Nanobody mutations against a DUF2769 domain-containing protein from Myxococcales

Target sequence: MAKVEFTLENIKRCQCGSCPVYLSSACAKGKNASIDWSSGKLPPAKVIEGIYCAEAVGKSRCDDLDSTLSCNCPTCPVWEECGLNETHYCIRGAAK

Starting nanobody (both chains are numbered sequentially, with no antibody scheme): EVQLVESGGGLVQAGGSLRLSCVASGIIISDRAMAWYRQPPGNERDWVATIKGDALFYADSVKGRFTVSRDNAKNTLYLQMNSLEPEDTATYYCWDVRDMIWGQGTLVTVSS

Predicted complex (target, then binder):
Amino acid sequence: MAKVEFTLENIKRCQCGSCPVYLSSACAKGKNASIDWSSGKLPPAKVIEGIYCAEAVGKSRCDDLDSTLSCNCPTCPVWEECGLNETHYCIRGAAK
Amino acid sequence: EVQLVESGGGLVQAGGSLRLSCVASGIIISDRAMAWYRQPPGNERDWVATIKGDALFYADSVKGRFTVSRDNAKNTLYLQMNSLEPEDTATYYCWDVRDMIWGQGTLVTVSS
Repeated sequence: MAKVEFTLENIKRCQCGSCPVYLSSACAKGKNASIDWSSGKLPPAKVIEGIYCAEAVGKSRCDDLDSTLSCNCPTCPVWEECGLNETHYCIRGAAK
Repeated sequence: EVQLVESGGGLVQAGGSLRLSCVASGIIISDRAMAWYRQPPGNERDWVATIKGDALFYADSVKGRFTVSRDNAKNTLYLQMNSLEPEDTATYYCWDVRDMIWGQGTLVTVSS
């Protein structure tokens, strides 16, 4: 099992921001909209919605994610590189 | 330079079958995850299927009807589409998951 690192590079490549599950959540979109990305600093793991497969982040605390929708993990380079083969980490928790 | 070139699209009657090909150069498709997307007219691109090693992943809308596969000797990704429906009408693209590179697309039209 490969560890998913919580880094700006991996956040940038993460496909969760365009995922139907994420897009179904007003809560998750609202949390990310409050993040100041212009600073260039890595935001605290507790405030970000996305890269849920990373242990530092884990599952979303939002309760309005529609888990019946398709997951983008099979299209994600972070998922591919770390040897992951599960989906919906946003509701299941971080990759083990 | 990486290039992905799709082919095999065309017009097909509902209930019919079609096989798409994606020929890759500049990469070896067997050492990474490769995917198919489709873009219906006037809509965003939707994920269809991914192959990674022996593992196959499908969107719910195509499960049981579509099969993703590859031929390593030809460095070619395939999408076998059976029981086609008018809703399957779209431009189909291959996607290199590792390098985030799109192919050119091939149009599939399913008529009723």

The structures and binding outcomes described here are all computed predictions, not measurements.

1. What does R98S do in the nanobody's CDR3, where R98 lies against target E80 and forms a salt bridge with it? The modelled interface deteriorates, and the starting sequence remains the working design. The mutant has no reliable placement on the target. Serine is short and uncharged, so the likely cost is the lost pairing with the glutamate.

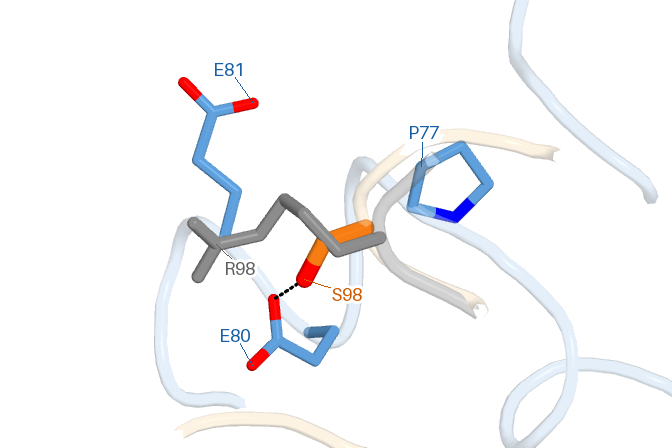
R98S near target P77, E80 and E81, with the old side chain gray, the new one orange and the target's residues blue. Here and below, any dashes link polar atoms that lie close in one sampled model; the discussion ignores those that don't recur across predictions.

2. How do K52R, F57K and M100R fare together? In CDR2, K52 touches target W79 and E80 and hydrogen-bonds to the E80 and L84 backbone, while F57 rests on target P74, W79 and N85. In CDR3, M100 meets target P77. The mutant is predicted to bind far more weakly and is dropped. Its position is uncertain, but placing charges against proline and tryptophan rings may be the problem.

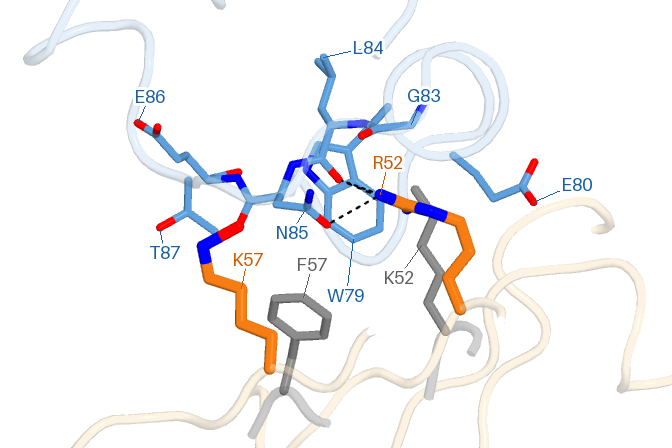
K52R and F57K beside target W79, E80, L84 and N85.

3. What about K52R with F57M, changing the same CDR2 residues that flank target W79? The modelled interface improves, and this becomes the working design. R52 keeps the contact with target W79 and the bond to the L84 backbone, gives up E80, and hydrogen-bonds to N85. M57 covers target P74 and W79. Elsewhere, binder M100 gains target R13, and R98 keeps its salt bridge but loses its packing on target E80. Arginine's longer reach may help, though the two mutations share the credit.

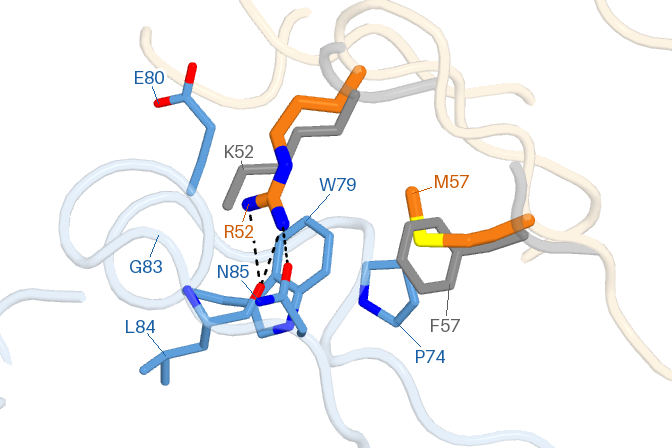
K52R and F57M with target P74, W79, L84 and N85.

4. What follows from W95F and R98K in CDR3? W95 lies on target T75 and hydrogen-bonds to its backbone, and R98 pairs with target E80. The modelled interface deteriorates sharply, so neither is kept. No dependable binding mode emerges. Phenylalanine lacks tryptophan's hydrogen-bond donor and lysine lacks arginine's broad charged head, and either loss could matter.

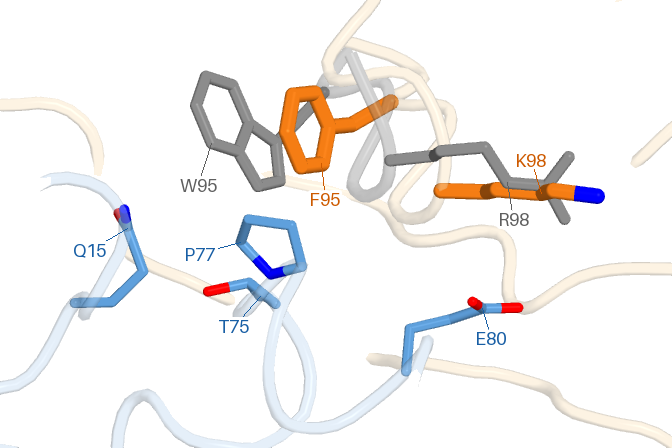
W95F and R98K near target T75, P77 and E80.

5. How does M57W affect the spot where the binder's methionine touches target P74 and W79? The mutant is predicted to bind more tightly and becomes the working design. W57 retains both contacts and adds a hydrogen bond to the backbone of target N85. A broad indole probably suits the neighbouring proline and tryptophan rings, and it carries a donor that methionine lacks.

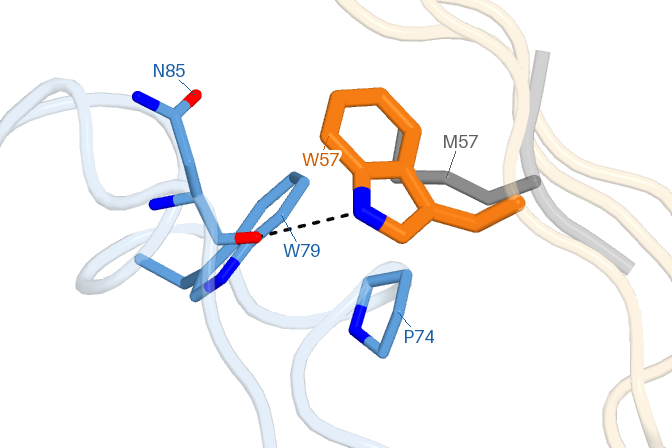
M57W against target P74, W79 and N85.

6. What happens with R52K, W57K and V97I? R52 engages target W79, L84 and N85, W57 engages P74, W79 and N85, and V97 in CDR3 sits against target T75, C76 and E80. Predicted binding is much weaker, and the working design stands. The complex is too uncertain to read. Lysine at 57 again accompanies a large loss, perhaps because it covers rings poorly, but it has not been tested alone.

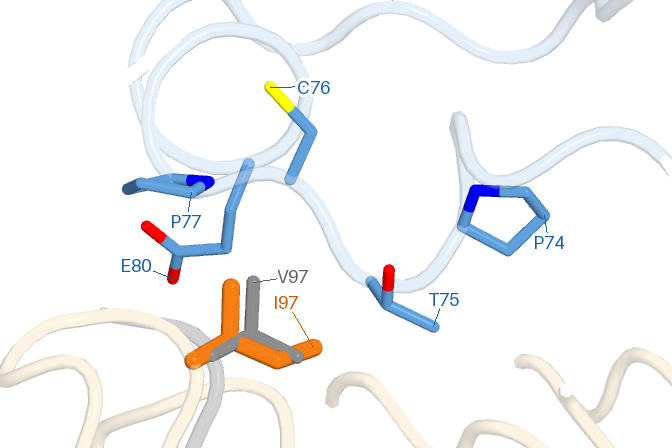
V97I among target T75, C76, P77 and E80.

7. Suppose W57F and V97F put phenylalanine both beside target P74, W79 and N85 and at valine's site by T75, C76 and E80? The modelled interface deteriorates greatly, and the pair is discarded. The mutant finds no convincing fit. Since the starting design accommodates F57, crowding at 97 is the likelier explanation.

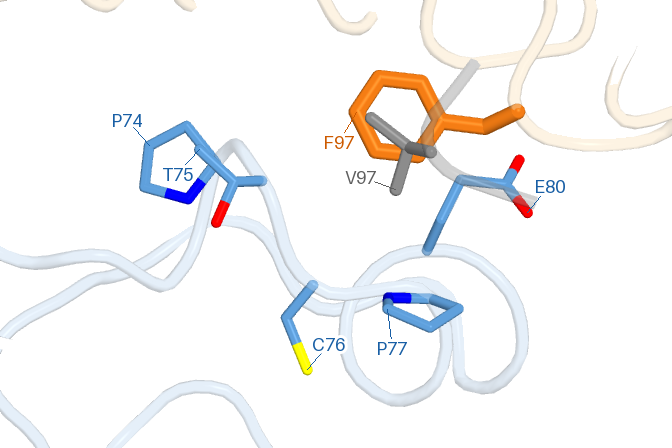
V97F among target T75, C76, P77 and E80.

8. What is the effect of R52K with A55K in CDR2? R52 touches target W79 and bonds to L84 and N85, whereas A55 has no consistent partner. The mutant is predicted to bind far more weakly and is set aside. Its placement is unresolved. K52 is accommodated in the starting design, so K55 may contribute, though the contacts do not show how.

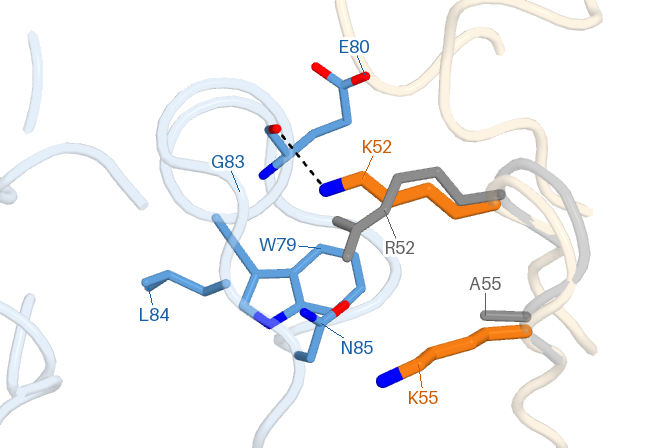
R52K and A55K near target W79, L84 and N85.

9. How does the binder respond to W57V, W95H and V97N? The old residues rest, respectively, on target P74 and W79, on T75, and on T75, C76 and E80, and the tryptophans also bond to the target's backbone. The modelled interface deteriorates severely, leaving the working design unchanged. No trustworthy complex is predicted. Shrinking both tryptophans and making 97 polar probably removes too much nonpolar surface.

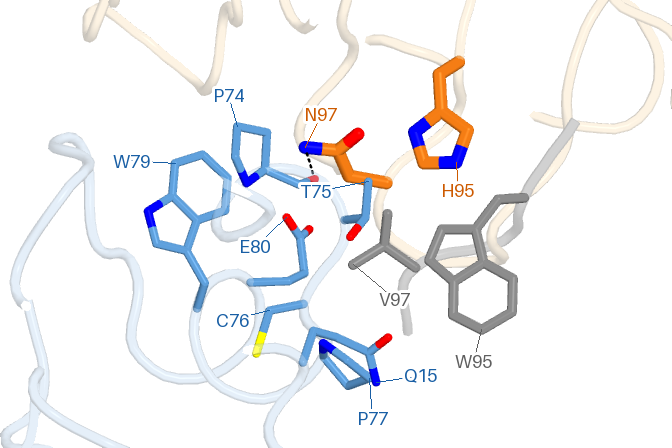
V97N and W95H near target T75, C76 and E80.

10. What does R32H do in CDR1, where the arginine only grazes target E80? Predicted binding becomes much weaker, and the mutant is not kept. H32 grazes E80 too, and binder R98 even gains a backbone hydrogen bond with that glutamate. These contacts do not account for the loss.

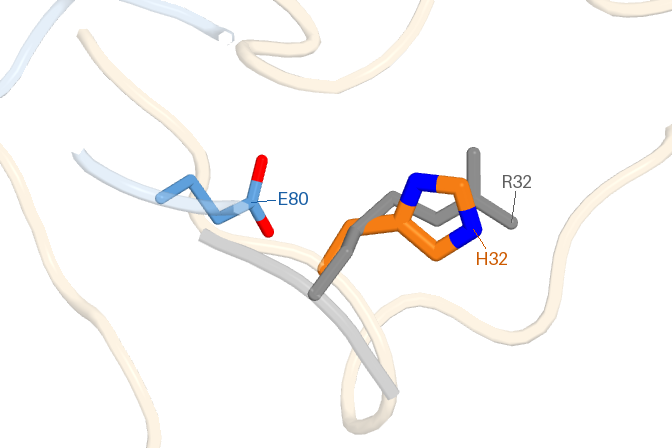
R32H beside target E80.

11. And if R32H comes with D31S and A59P? In CDR1, D31 has no regular contact and R32 skims target E80, while A59 in CDR2 skims target S70. The modelled interface improves, and all three enter the working design. S31 and H32 brush E80, and P59 brushes S70. Binder V97 gains target P77, and R98 gains the backbone bond with E80. Given the result for R32H alone, one or both companions must matter. Removing an aspartate near the glutamate may ease repulsion, or proline may stiffen the backbone.

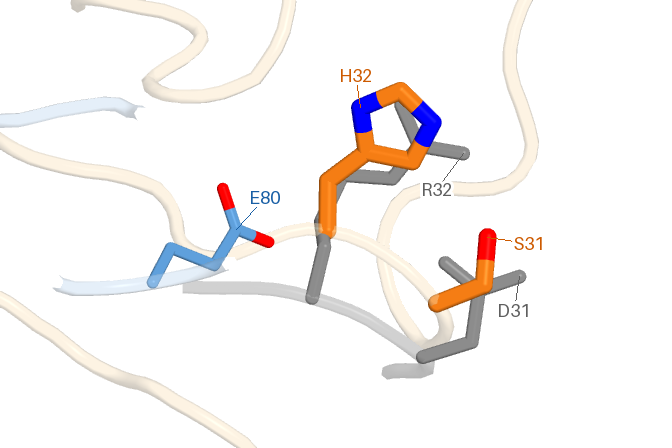
R32H and D31S beside target E80.

12. What comes of A35S, at a CDR1 alanine in faint contact with target T75? The modelled interface holds about level, so the working design keeps A35. The serine hydrogen-bonds to the backbone of target P74. That bond may only repay the cost of taking a hydroxyl out of water.

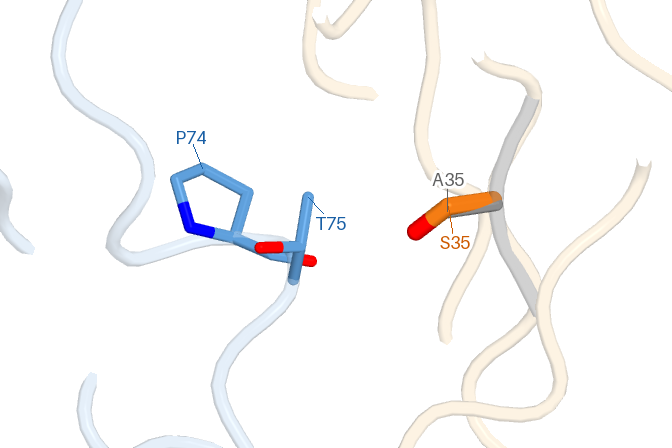
A35S next to target P74 and T75.

13. How do T50S, R52L and W57F act together in CDR2? T50 touches target P74 and bonds to its backbone, R52 engages target W79, L84 and N85, and W57 now contacts just P74 and W79. The mutant is predicted to bind much more weakly and is dropped. Its orientation is unclear. Leucine cannot make arginine's hydrogen bonds, and the smaller residues at 50 and 57 may cover P74 less well.

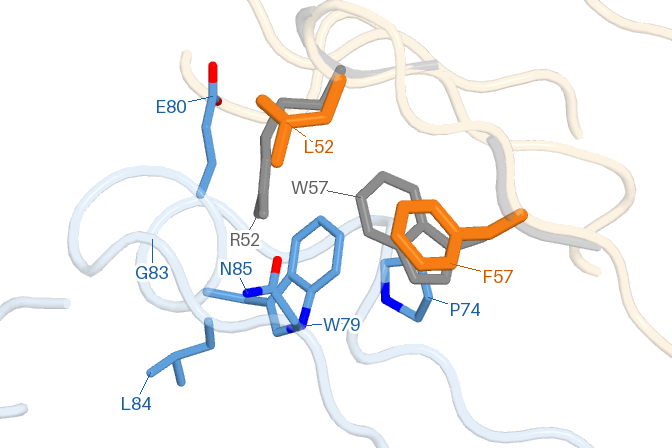
R52L and W57F near target P74, W79, L84 and N85, with the mutant laid onto the earlier design's pose.

14. What if A35S, beside target T75, is paired with R52K, at the arginine that touches target W79 and bonds to L84 and N85? The modelled interface deteriorates, and neither is carried forward. S35 only brushes target P74 and T75. K52 keeps W79 and the L84 bond and touches E80, but makes no bond to N85. As A35S alone is about neutral, the lysine is the probable cause.

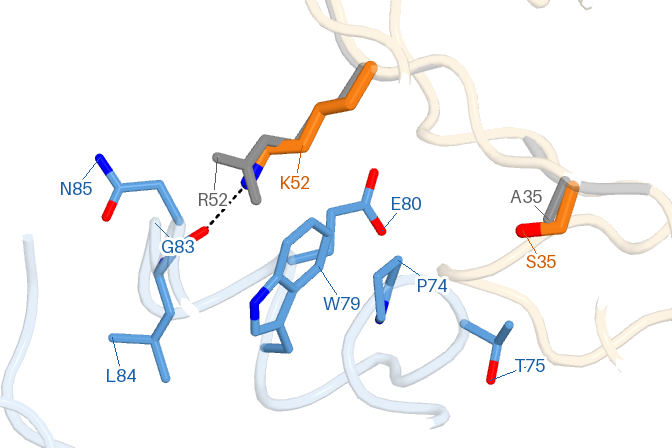
R52K and A35S with target P74, T75, W79, L84 and N85.

15. How does R98N fare, when R98 has both a salt bridge and a backbone hydrogen bond with target E80? Much weaker binding is predicted, so R98 stays. The nanobody shifts on the target, and N98 has no lasting contact. Binder A33 loses its backbone bond with E80, and V97 leaves target P77. As with serine, a short neutral side chain seems unable to anchor CDR3.

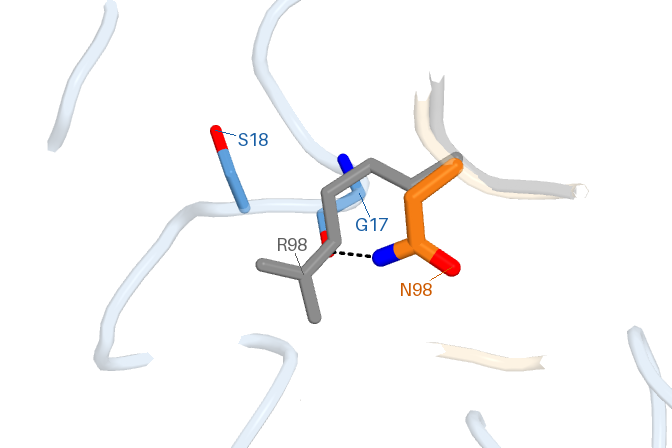
R98N with target G17 and S18, the old binder laid onto the new pose.

16. What results from A35E, T50N and R52K? A35 lies lightly against target T75, T50 touches and bonds to target P74, and R52 reaches W79, L84 and N85. The modelled interface deteriorates heavily, and the working design is retained. The mutant cannot be placed with confidence. Burying a glutamate at 35 is plausibly costly, but its effect is not separated from the others.

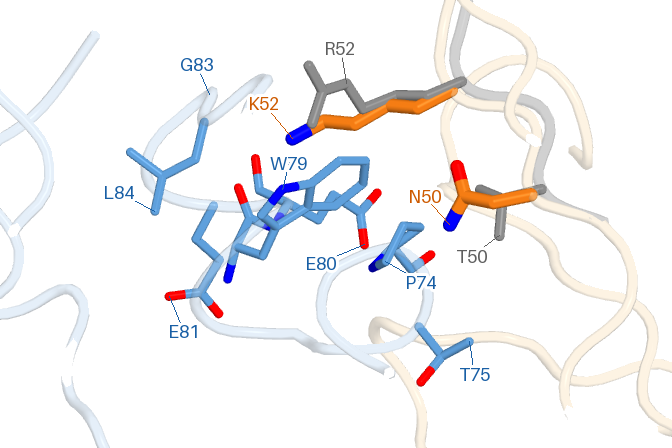
R52K and T50N near target P74, W79 and L84, with the mutant laid onto the earlier design's pose.

17. What happens when H32R, R52K and W57F restore three starting residues? H32 skims target E80, R52 engages W79, L84 and N85, and W57 covers P74 and W79. The mutant is predicted to bind more weakly and is not adopted. R32 and F57 keep the same partners, but K52 lacks the N85 bond. Binder V97 also loses target P77, and R98 its backbone bond with E80. These losses together may explain the decline.

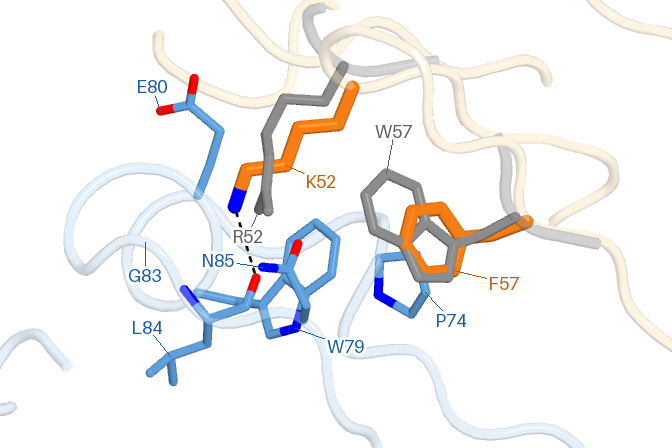
R52K and W57F with target P74, W79, L84 and N85.

18. What do H32M and A35T do, at CDR1 residues that only graze target E80 and T75, respectively? The modelled interface deteriorates markedly, so both are left out. M32 still grazes E80, and T35 bonds to the target P74 backbone. Binder R98 gains packing on E80 but loses its backbone bond there, and V97 loses target P77. The CDR1 changes may be nudging CDR3 out of place.

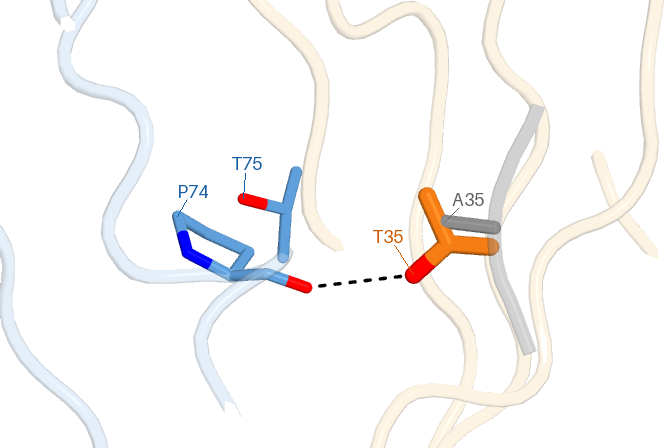
A35T next to target P74 and T75.

19. How do S31N, R52L and W95Y perform? S31 brushes target E80, R52 engages W79, L84 and N85, and W95 lies on T75 and bonds to its backbone. Predicted binding is far weaker, and the working design stays. No credible arrangement emerges. Leucine cannot supply the bonds at 52, and tyrosine's donor sits differently from tryptophan's, so either may contribute.

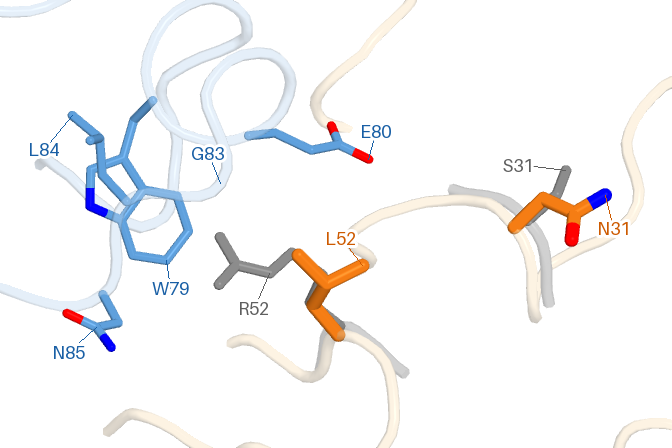
R52L and S31N near target W79, E80, L84 and N85.

The best design overall is mutant 11, which carries D31S, R32H, K52R, F57W and A59P relative to the start. Its modelled interface is confident, and it is predicted to bind far more tightly than the starting nanobody.

Final sequence: EVQLVESGGGLVQAGGSLRLSCVASGIIISSHAMAWYRQPPGNERDWVATIRGDALWYPDSVKGRFTVSRDNAKNTLYLQMNSLEPEDTATYYCWDVRDMIWGQGTLVTVSS

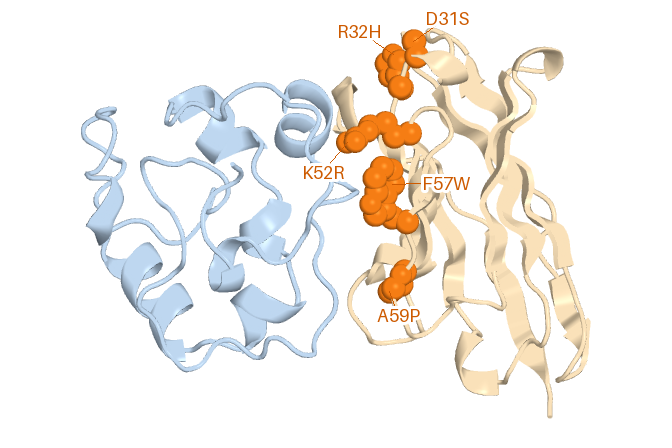
The whole final complex, with the target pale blue, the binder pale orange and the side chains that differ from the start as orange spheres.

The predictions favor a binder that covers the target's stretch from P74 to E80 and reaches L84 and N85. Target P74 and T75 take close packing and hydrogen bonds, supplied by binder Y37, T50 and W95, with W47 adding an aromatic surface. Target P74 and W79 suit a large ring at binder position 57, where tryptophan beats methionine. Arginine is favored over lysine at 52, probably because it bonds to target N85 as well as L84. Target E80 wants a positive partner, R98, alongside a backbone bond from binder A33. Compact, nonpolar V97 fits against target T75, C76, P77 and E80, and M100 covers R13 and P77.

The predictions argue against short neutral residues at 98. Lysine at 57, leucine at 52 and replacements for T50, W95 or V97 also accompany large losses, although only in combination with other mutations. An extra hydrogen bond from position 35 brings no predicted gain. Binder S31, H32 and P59 are favored as a set, since histidine at 32 does poorly without its companions.